# Substitutions in a minibinder against an Amycolatopsis CAP domain protein

The target was a CAP domain-containing protein from an unclassified Amycolatopsis, possibly represented here by a single domain.

Target sequence: MFRKMVACGATAVLAALVPGWATPASASVADLYPAQVLQLTNSNRVQNGCKALTSDPQLAVAAQAHNDEMAKYRYFSHTGRKGEGPAARIVDAGYRWAQWAENIAAGQRTPTAVVDAWMHSPVHRANILNCSLREIGIGYSVDSAKKAYWTQDFGTPRT

Starting minibinder, 77 residues: SEAFKKEFAAASPSVQKIVESIGEKLAVAKVEGPDAKDAVLEDFEKQVDKVKDPEQKPRLLRLFAAMFLQVLRELAQ

This is the structural model for those sequences.
Amino acid sequence: MFRKMVACGATAVLAALVPGWATPASASVADLYPAQVLQLTNSNRVQNGCKALTSDPQLAVAAQAHNDEMAKYRYFSHTGRKGEGPAARIVDAGYRWAQWAENIAAGQRTPTAVVDAWMHSPVHRANILNCSLREIGIGYSVDSAKKAYWTQDFGTPRT
Amino acid sequence: SEAFKKEFAAASPSVQKIVESIGEKLAVAKVEGPDAKDAVLEDFEKQVDKVKDPEQKPRLLRLFAAMFLQVLRELAQ
Repeated sequence: MFRKMVACGATAVLAALVPGWATPASASVADLYPAQVLQLTNSNRVQNGCKALTSDPQLAVAAQAHNDEMAKYRYFSHTGRKGEGPAARIVDAGYRWAQWAENIAAGQRTPTAVVDAWMHSPVHRANILNCSLREIGIGYSVDSAKKAYWTQDFGTPRT
Repeated sequence: SEAFKKEFAAASPSVQKIVESIGEKLAVAKVEGPDAKDAVLEDFEKQVDKVKDPEQKPRLLRLFAAMFLQVLRELAQ
């Protein structure tokens, strides 16, 4: 018995991790937190018999805008500063919904912590496990006191 | 992955070391679960804050984002 050693430089190892990858035009750590939240949300959905959600740019705009407002003005509510609710924000972002839902959280520091917290809250868990929802946008913001804010905006497009 | 190889080759030796170290942690975290991936994100935030070079810091971000997003795509399949 023998083992053939693969001479693998650091570059070869890293290249093996990212086959056929295209370099993102712009990236930050803040962009990666929503991606991990999406993966964890979909893992919970699939484990419970729902289809994975698709990311939607209009829902992401609505979620991020509300998140940024909550972080900037340090408040925590589904109702925005002009008295608007999630449905209005979603429509304002251009998303024509047949169904919608919103989860928000503040204070959790990581994607796993926030998704776990939502899954242990009956109302938030019901939104994540609603198999009739098809699309999602996710917002992440950090305020000046380093408190994190998270938003999931769910939708099913109107046909 | 020629774009990734070119980007990595253009990185400074210190950034290359960070990318290699985090790449190894990410490969392990891929099979360990979501807490391990969150830990890699937190470690990366600390490492990127230490890089002051205005050309190297965005490069480090691009290299890591490419690796992390690829792991998430593989896990989604």

The site on the target comprised a helical face from Asp31 to Leu40, the preceding loop from Ala27 to Val29, and a loop-to-helix junction from Arg109 to Ala113. The binder approached it mainly through helices 3 and 4.

All structures and outcomes here came from computed predictions, not from measurements. Each variant was made from, and compared with, the best design so far, called the incumbent.

## Helix 4 and neighbouring positions

The model suggested that changing binder alanine 66 to arginine left affinity for the target lower than before. Ala66 had only grazed target Val18. The variant could not be placed reliably, so contacts gave no explanation, although a long, charged side chain may have suited that nonpolar neighbour poorly.

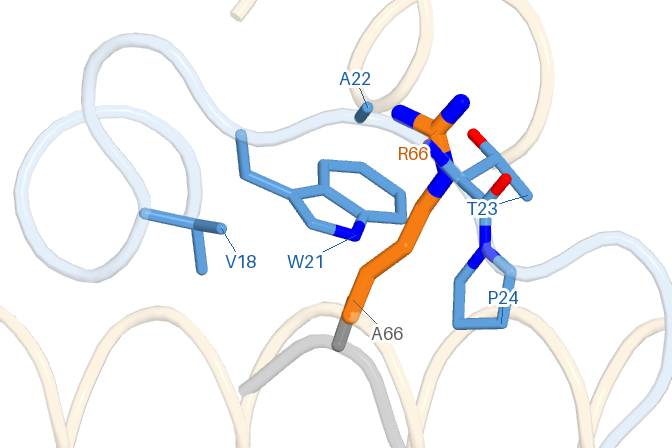
Alanine 66 to arginine, overlaid on the earlier pose near target Val18, Trp21, Ala22, Thr23 and Pro24, with the old side chain gray, the new one orange and target residues blue. Only one of the repeated predictions is pictured each time, with dashes for its possible hydrogen bonds; the text counts only contacts that most of the models share.

Alanine 27 to glycine was tried with leucine 72 to alanine; binding dropped, per the model. Binder Ala27, in helix 2, had made no consistent target contact, whereas Leu72 had rested against target Ala35, Gln36 and Gln39. No dependable arrangement emerged for the variant. Either lost packing or a helix loosened by glycine could have been responsible.

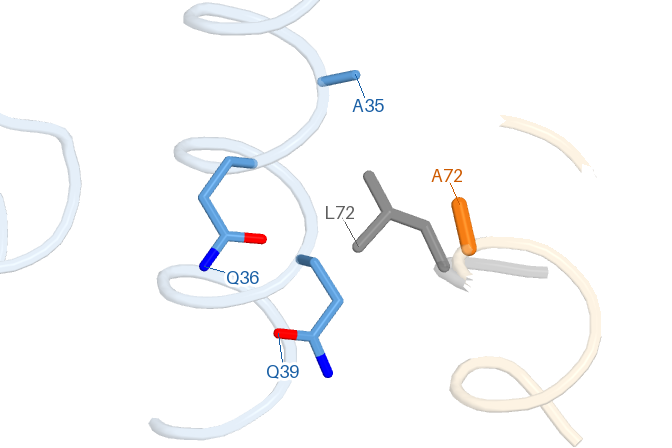
Leucine 72 to alanine, overlaid on the earlier pose beside target Ala35, Gln36 and Gln39.

With lysine 37 to threonine and phenylalanine 68 to leucine, the binder was expected to bind less avidly. Both original residues had lain against target Gln36, and Phe68 also reached target Leu32. Smaller side chains may have covered this face less fully, but the variant's placement was uncertain and the effects could not be separated.

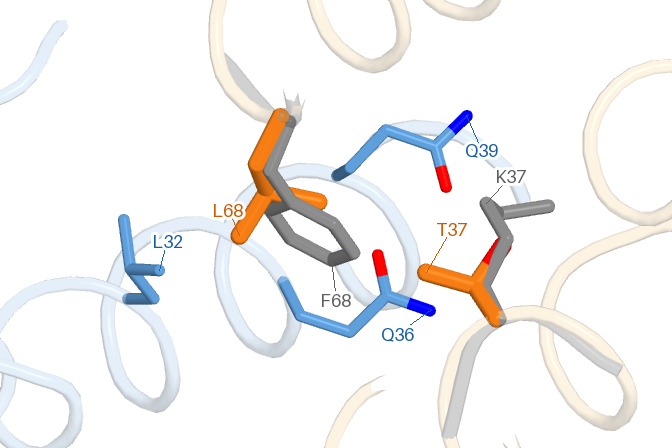
Phenylalanine 68 to leucine and lysine 37 to threonine, overlaid on the earlier pose with target Leu32, Gln36 and Gln39.

With alanine 65 to lysine, the binder held the target more firmly in the prediction, and this variant became the incumbent. Alanine had touched only target Leu32. Lysine kept that contact and added a salt bridge to target Asp31 and a hydrogen bond to the backbone of target Ser28. Its hydrocarbon stem and charged tip probably suited this boundary between nonpolar and polar surface. As the pose shifted, binder Phe64 reached target Val29 and binder Phe4 left target Leu14.

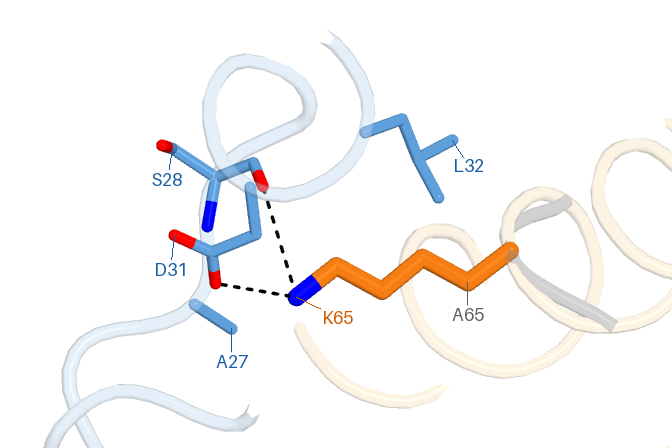
Alanine 65 to lysine beside target Ala27, Ser28, Asp31 and Leu32, with the old binder overlaid on the new pose.

## The patch around target Val29, Leu32 and Tyr33

The variant combining phenylalanine 44 to glycine with phenylalanine 64 to tyrosine was predicted to bind far worse and was dropped. Both rings had covered target Val29, and Phe64 also met target Leu32. No reliable complex was obtained. Glycine removed a ring and may have destabilised helix 3, while tyrosine may have forced a hydroxyl into nonpolar surroundings.

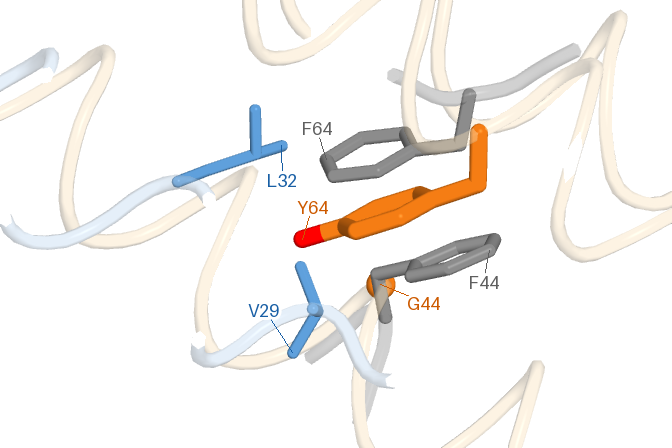
Phenylalanine 64 to tyrosine and phenylalanine 44 to glycine, overlaid on the earlier pose at target Val29 and Leu32.

Under leucine 41 to tyrosine, computed binding was far worse. Binder Leu41 had nestled against target Leu32 and Tyr33, and the variant had no well-defined placement. A rigid, hydroxyl-bearing ring plausibly did not fit the space that leucine had filled.

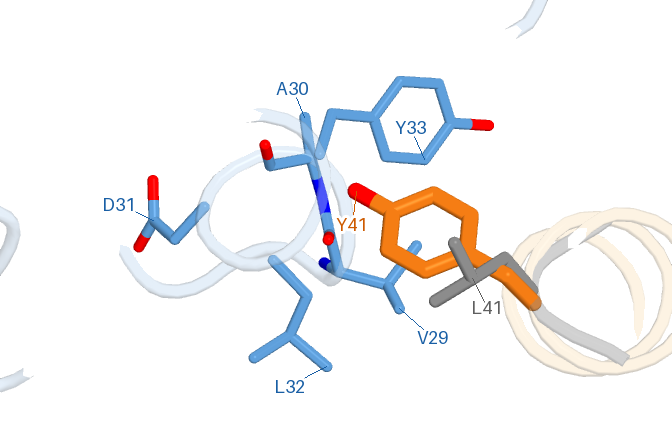
Leucine 41 to tyrosine, overlaid on the earlier pose beside target Val29 through Tyr33.

## Helix 3 at target Gln36 and Thr112

The model suggested that lysine 37 to leucine left affinity far higher than before, and the substitution was carried forward. Leucine lay against target Gln36 just as lysine had, and binder Asp38 lost its hydrogen bond to that glutamine, so the contacts did not explain the gain. One possibility was that leucine provided packing without the cost of partly burying a charge.

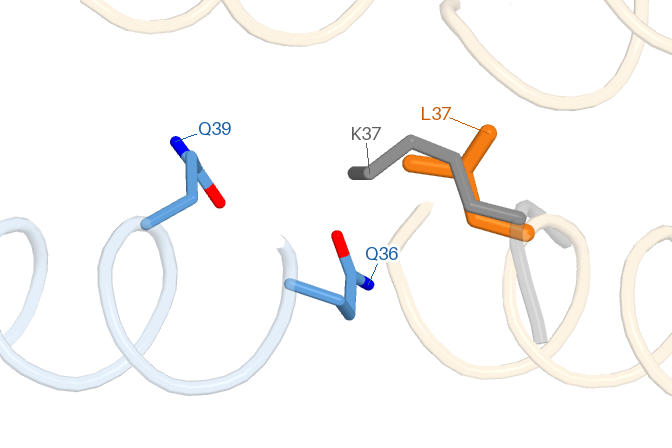
Lysine 37 to leucine beside target Gln36 and Gln39.

Aspartate 38 to threonine was tried; binding fell sharply, per the model. Binder Asp38 had fitted against target Thr110, Pro111 and Thr112, hydrogen bonding to both threonines and to the Thr112 backbone. In a shifted pose, Thr38 bonded only to target Gln36 and Thr112. Binder Pro34 also lost target Thr112, and binder Glu45 its packing against target Tyr33. A neutral hydroxyl probably could not replace a carboxylate at the start of a target helix, where negative charge is generally favored.

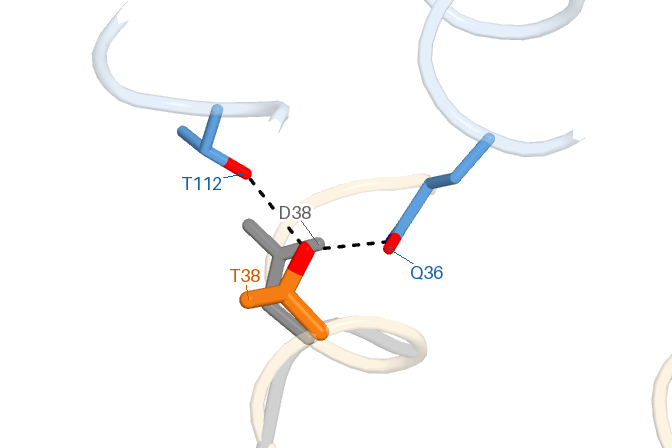
Aspartate 38 to threonine beside target Gln36 and Thr112, with the old binder overlaid on the new pose.

With aspartate 38 to alanine and leucine 69 to alanine, the binder was expected to bind much less avidly. Ala38 touched target Gln36 and Leu40 but made none of aspartate's hydrogen bonds, and Ala69 lacked leucine's contact with target Leu32. The binder moved, its Pro34 trading target Thr112 for Gln39 and Ser43, and its Leu41 trading target Leu32 for Gln36. This suggested a lost anchor at position 38, although either substitution could have contributed.

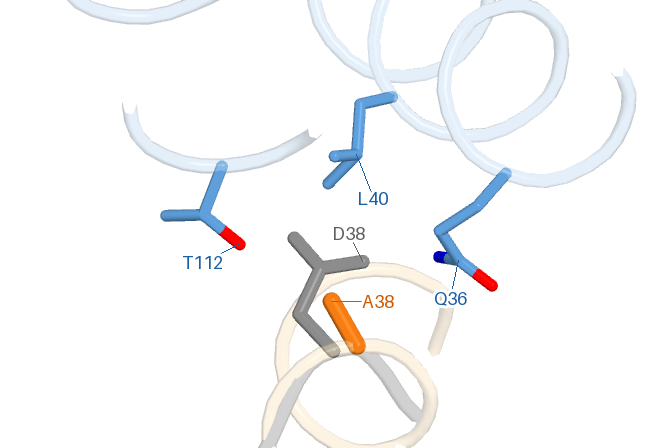
Aspartate 38 to alanine near target Gln36, Leu40 and Thr112, with the old binder overlaid on the new pose.

With proline 34 to glutamine, the modelled binder held the target far less firmly. Glutamine preserved proline's contacts with target Leu40 and Thr112, including the hydrogen bond from the binder backbone, and added a bond to target Gln39. Binder Asp38 also regained target Gln36. However, the pose changed and binder Glu45 lost both its hydrogen bond and its packing with target Tyr33, which may have outweighed the additions.

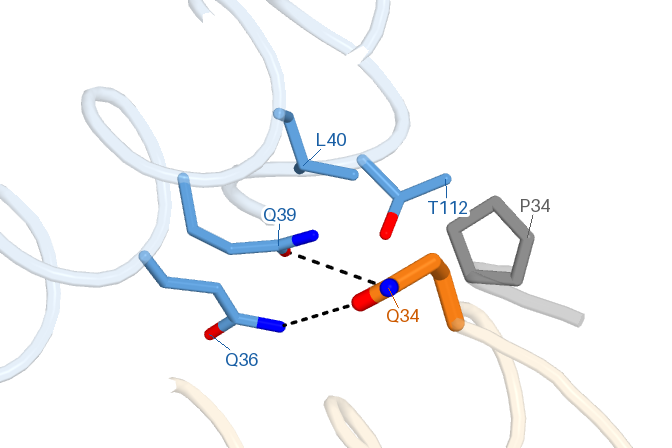
Proline 34 to glutamine beside target Gln36, Gln39, Leu40 and Thr112.

The variant pairing aspartate 38 to histidine with leucine 41 to phenylalanine was discarded, with far worse predicted binding. His38 bonded to target Gln36 and touched target Leu40, abandoning the threonines, while Phe41 kept target Leu32 but exchanged Tyr33 for Gln36. Binder Pro34 slid from target Leu40 and Thr112 toward Gln39 and Ser43. Either ring may have displaced helix 3.

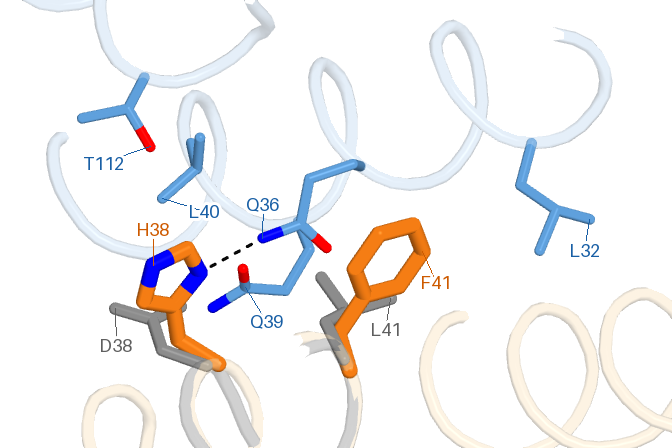
Aspartate 38 to histidine and leucine 41 to phenylalanine near target Leu32, Gln36, Gln39, Leu40 and Thr112, with the old binder overlaid on the new pose.

## The target surface from Ala27 to Ala35

Under leucine 41 to methionine with phenylalanine 64 to leucine, predicted binding was far worse. Met41 retained target Leu32 and Tyr33 and added Val29, but Leu64 lost the ring's contacts with target Val29 and Leu32. The shifted binder gained contacts elsewhere with target Val29 and Gln36, yet its Glu45 again parted from target Tyr33. The new packing apparently did not compensate, although neither substitution was tested alone.

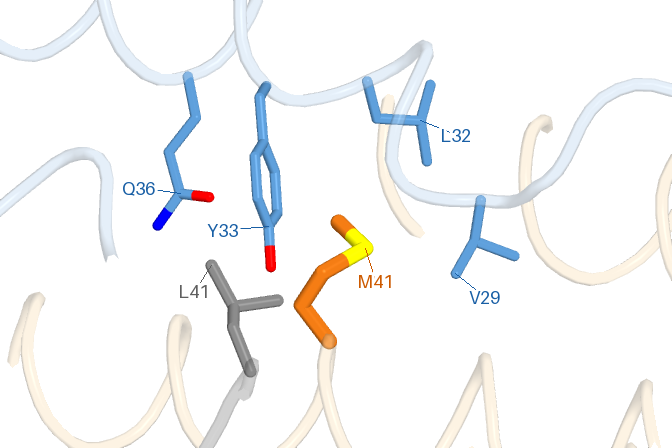
Leucine 41 to methionine beside target Val29, Leu32, Tyr33 and Gln36.

The model suggested that leucine 69 to phenylalanine left affinity lower than before. The ring kept leucine's contact with target Leu32 and also reached Ala35. No contact was lost that would account for the decline, and touching more of the target was evidently not sufficient.

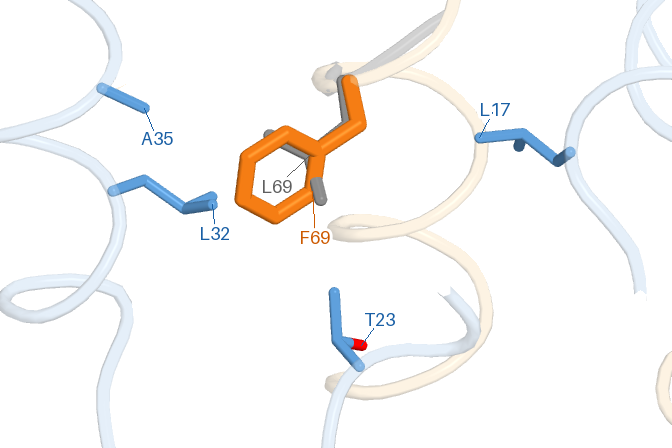
Leucine 69 to phenylalanine near target Leu17, Thr23, Leu32 and Ala35, with the old binder overlaid on the new pose.

Phenylalanine 44 to methionine was tried with leucine 61 to valine; binding rose sharply, per the model, and both entered the incumbent. Phe44 had pressed against target Val29, whereas Met44 only brushed Val29 and Leu32. Val61 kept leucine's contacts with target Ala27 and Ser28. In the adjusted pose, binder Asp38 bonded to target Gln36, binder Phe68 met the same glutamine, and binder Lys65 settled against target Asp31. Binder Phe64 and Leu75 lost target Leu32 and Gln39, respectively. Reduced bulk may have let the helices seat better, but neither substitution could be credited alone.

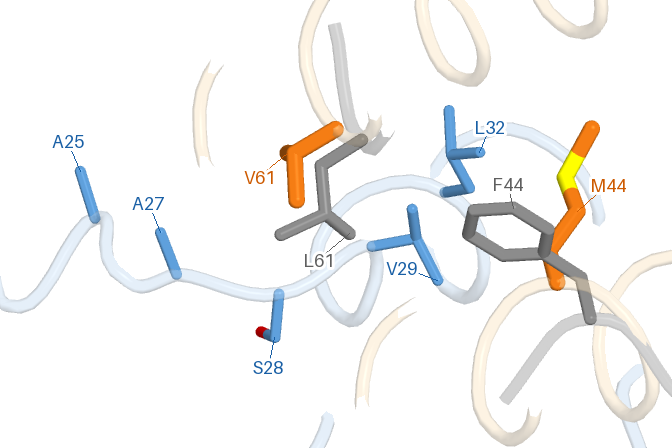
Leucine 61 to valine and phenylalanine 44 to methionine near target Ala25, Ala27, Ser28, Val29 and Leu32.

With valine 61 to histidine, the binder was expected to bind far less avidly. Histidine retained target Ala27 and Ser28, reached Val29 and hydrogen bonded to the Ser28 backbone. As the pose moved, binder Lys65 lost its own bond to that backbone and its packing against target Asp31, and binder Glu45 no longer lay against target Tyr33. The ring seemed to gain contacts at the expense of more useful ones.

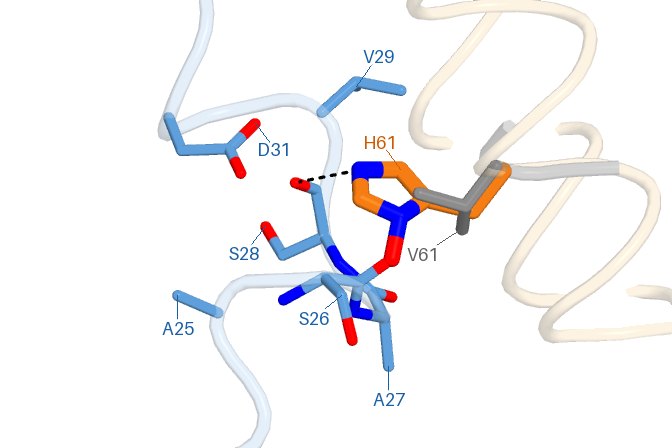
Valine 61 to histidine beside target Ala25 through Val29 and Asp31.

## The junction at target Thr110 and Thr112

With aspartate 38 to valine, the binder held the target far less firmly in the prediction. Aspartate had hydrogen bonded to target Gln36, Thr110 and Thr112, including the Thr112 backbone. The variant could not be positioned with confidence, plausibly because valine's side chain could supply none of those bonds.

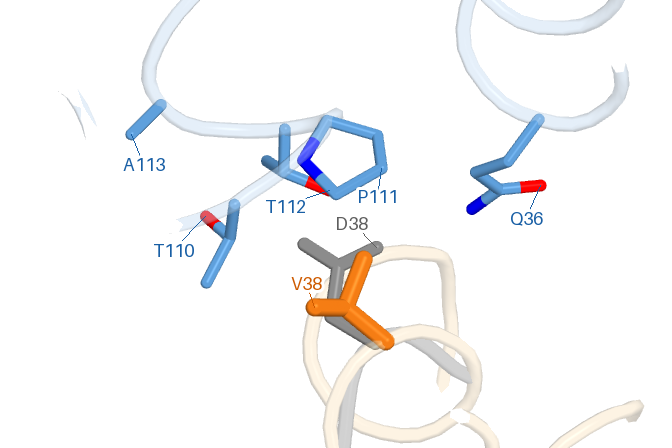
Aspartate 38 to valine, overlaid on the earlier pose with target Gln36 and Thr110 through Ala113.

## The complete interface

The best design overall carried lysine 37 to leucine, phenylalanine 44 to methionine, leucine 61 to valine and alanine 65 to lysine. It was predicted to bind far better than the starting design, and its interface was modelled with confidence.

Final sequence: SEAFKKEFAAASPSVQKIVESIGEKLAVAKVEGPDALDAVLEDMEKQVDKVKDPEQKPRLVRLFKAMFLQVLRELAQ

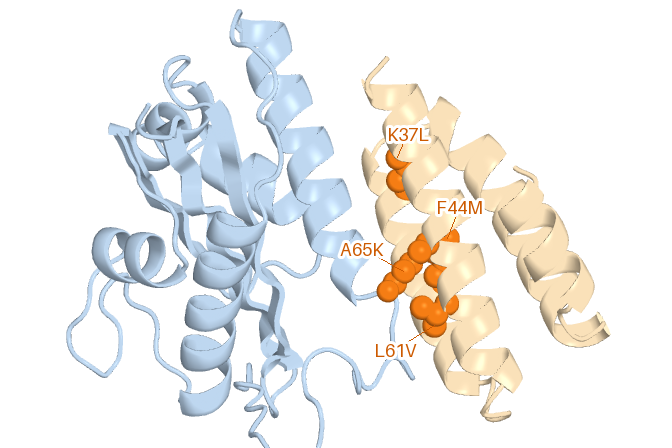
The final complex, with the target pale blue, the binder pale orange and side chains that differ from the start as orange spheres.

The predictions favored nonpolar packing flanked by specific polar anchors. One anchor was binder Asp38 at target Thr110 and Thr112; every variant that replaced it fared far worse. Another was binder Lys65, which linked target Asp31 and the Ser28 backbone. Binder Glu45 was never substituted, but its packing against target Tyr33 disappeared in several large declines. Binder Glu42 formed a salt bridge with target Arg109 in the final model, although its importance was untested.

For packing around target Val29, Leu32 and Gln36, the predictions favored keeping binder Leu41, Phe64, Phe68, Leu69 and Leu72, with the evidence for positions 64, 68 and 72 coming only from paired substitutions. They also favored proline at binder position 34, leucine at 37, and methionine at 44 together with valine at 61. They argued against aromatic rings at 41 and 69, histidine at 61, and variants that cut packing residues down to alanine or glycine. New contacts were generally not favored when they came at the expense of the established polar anchors.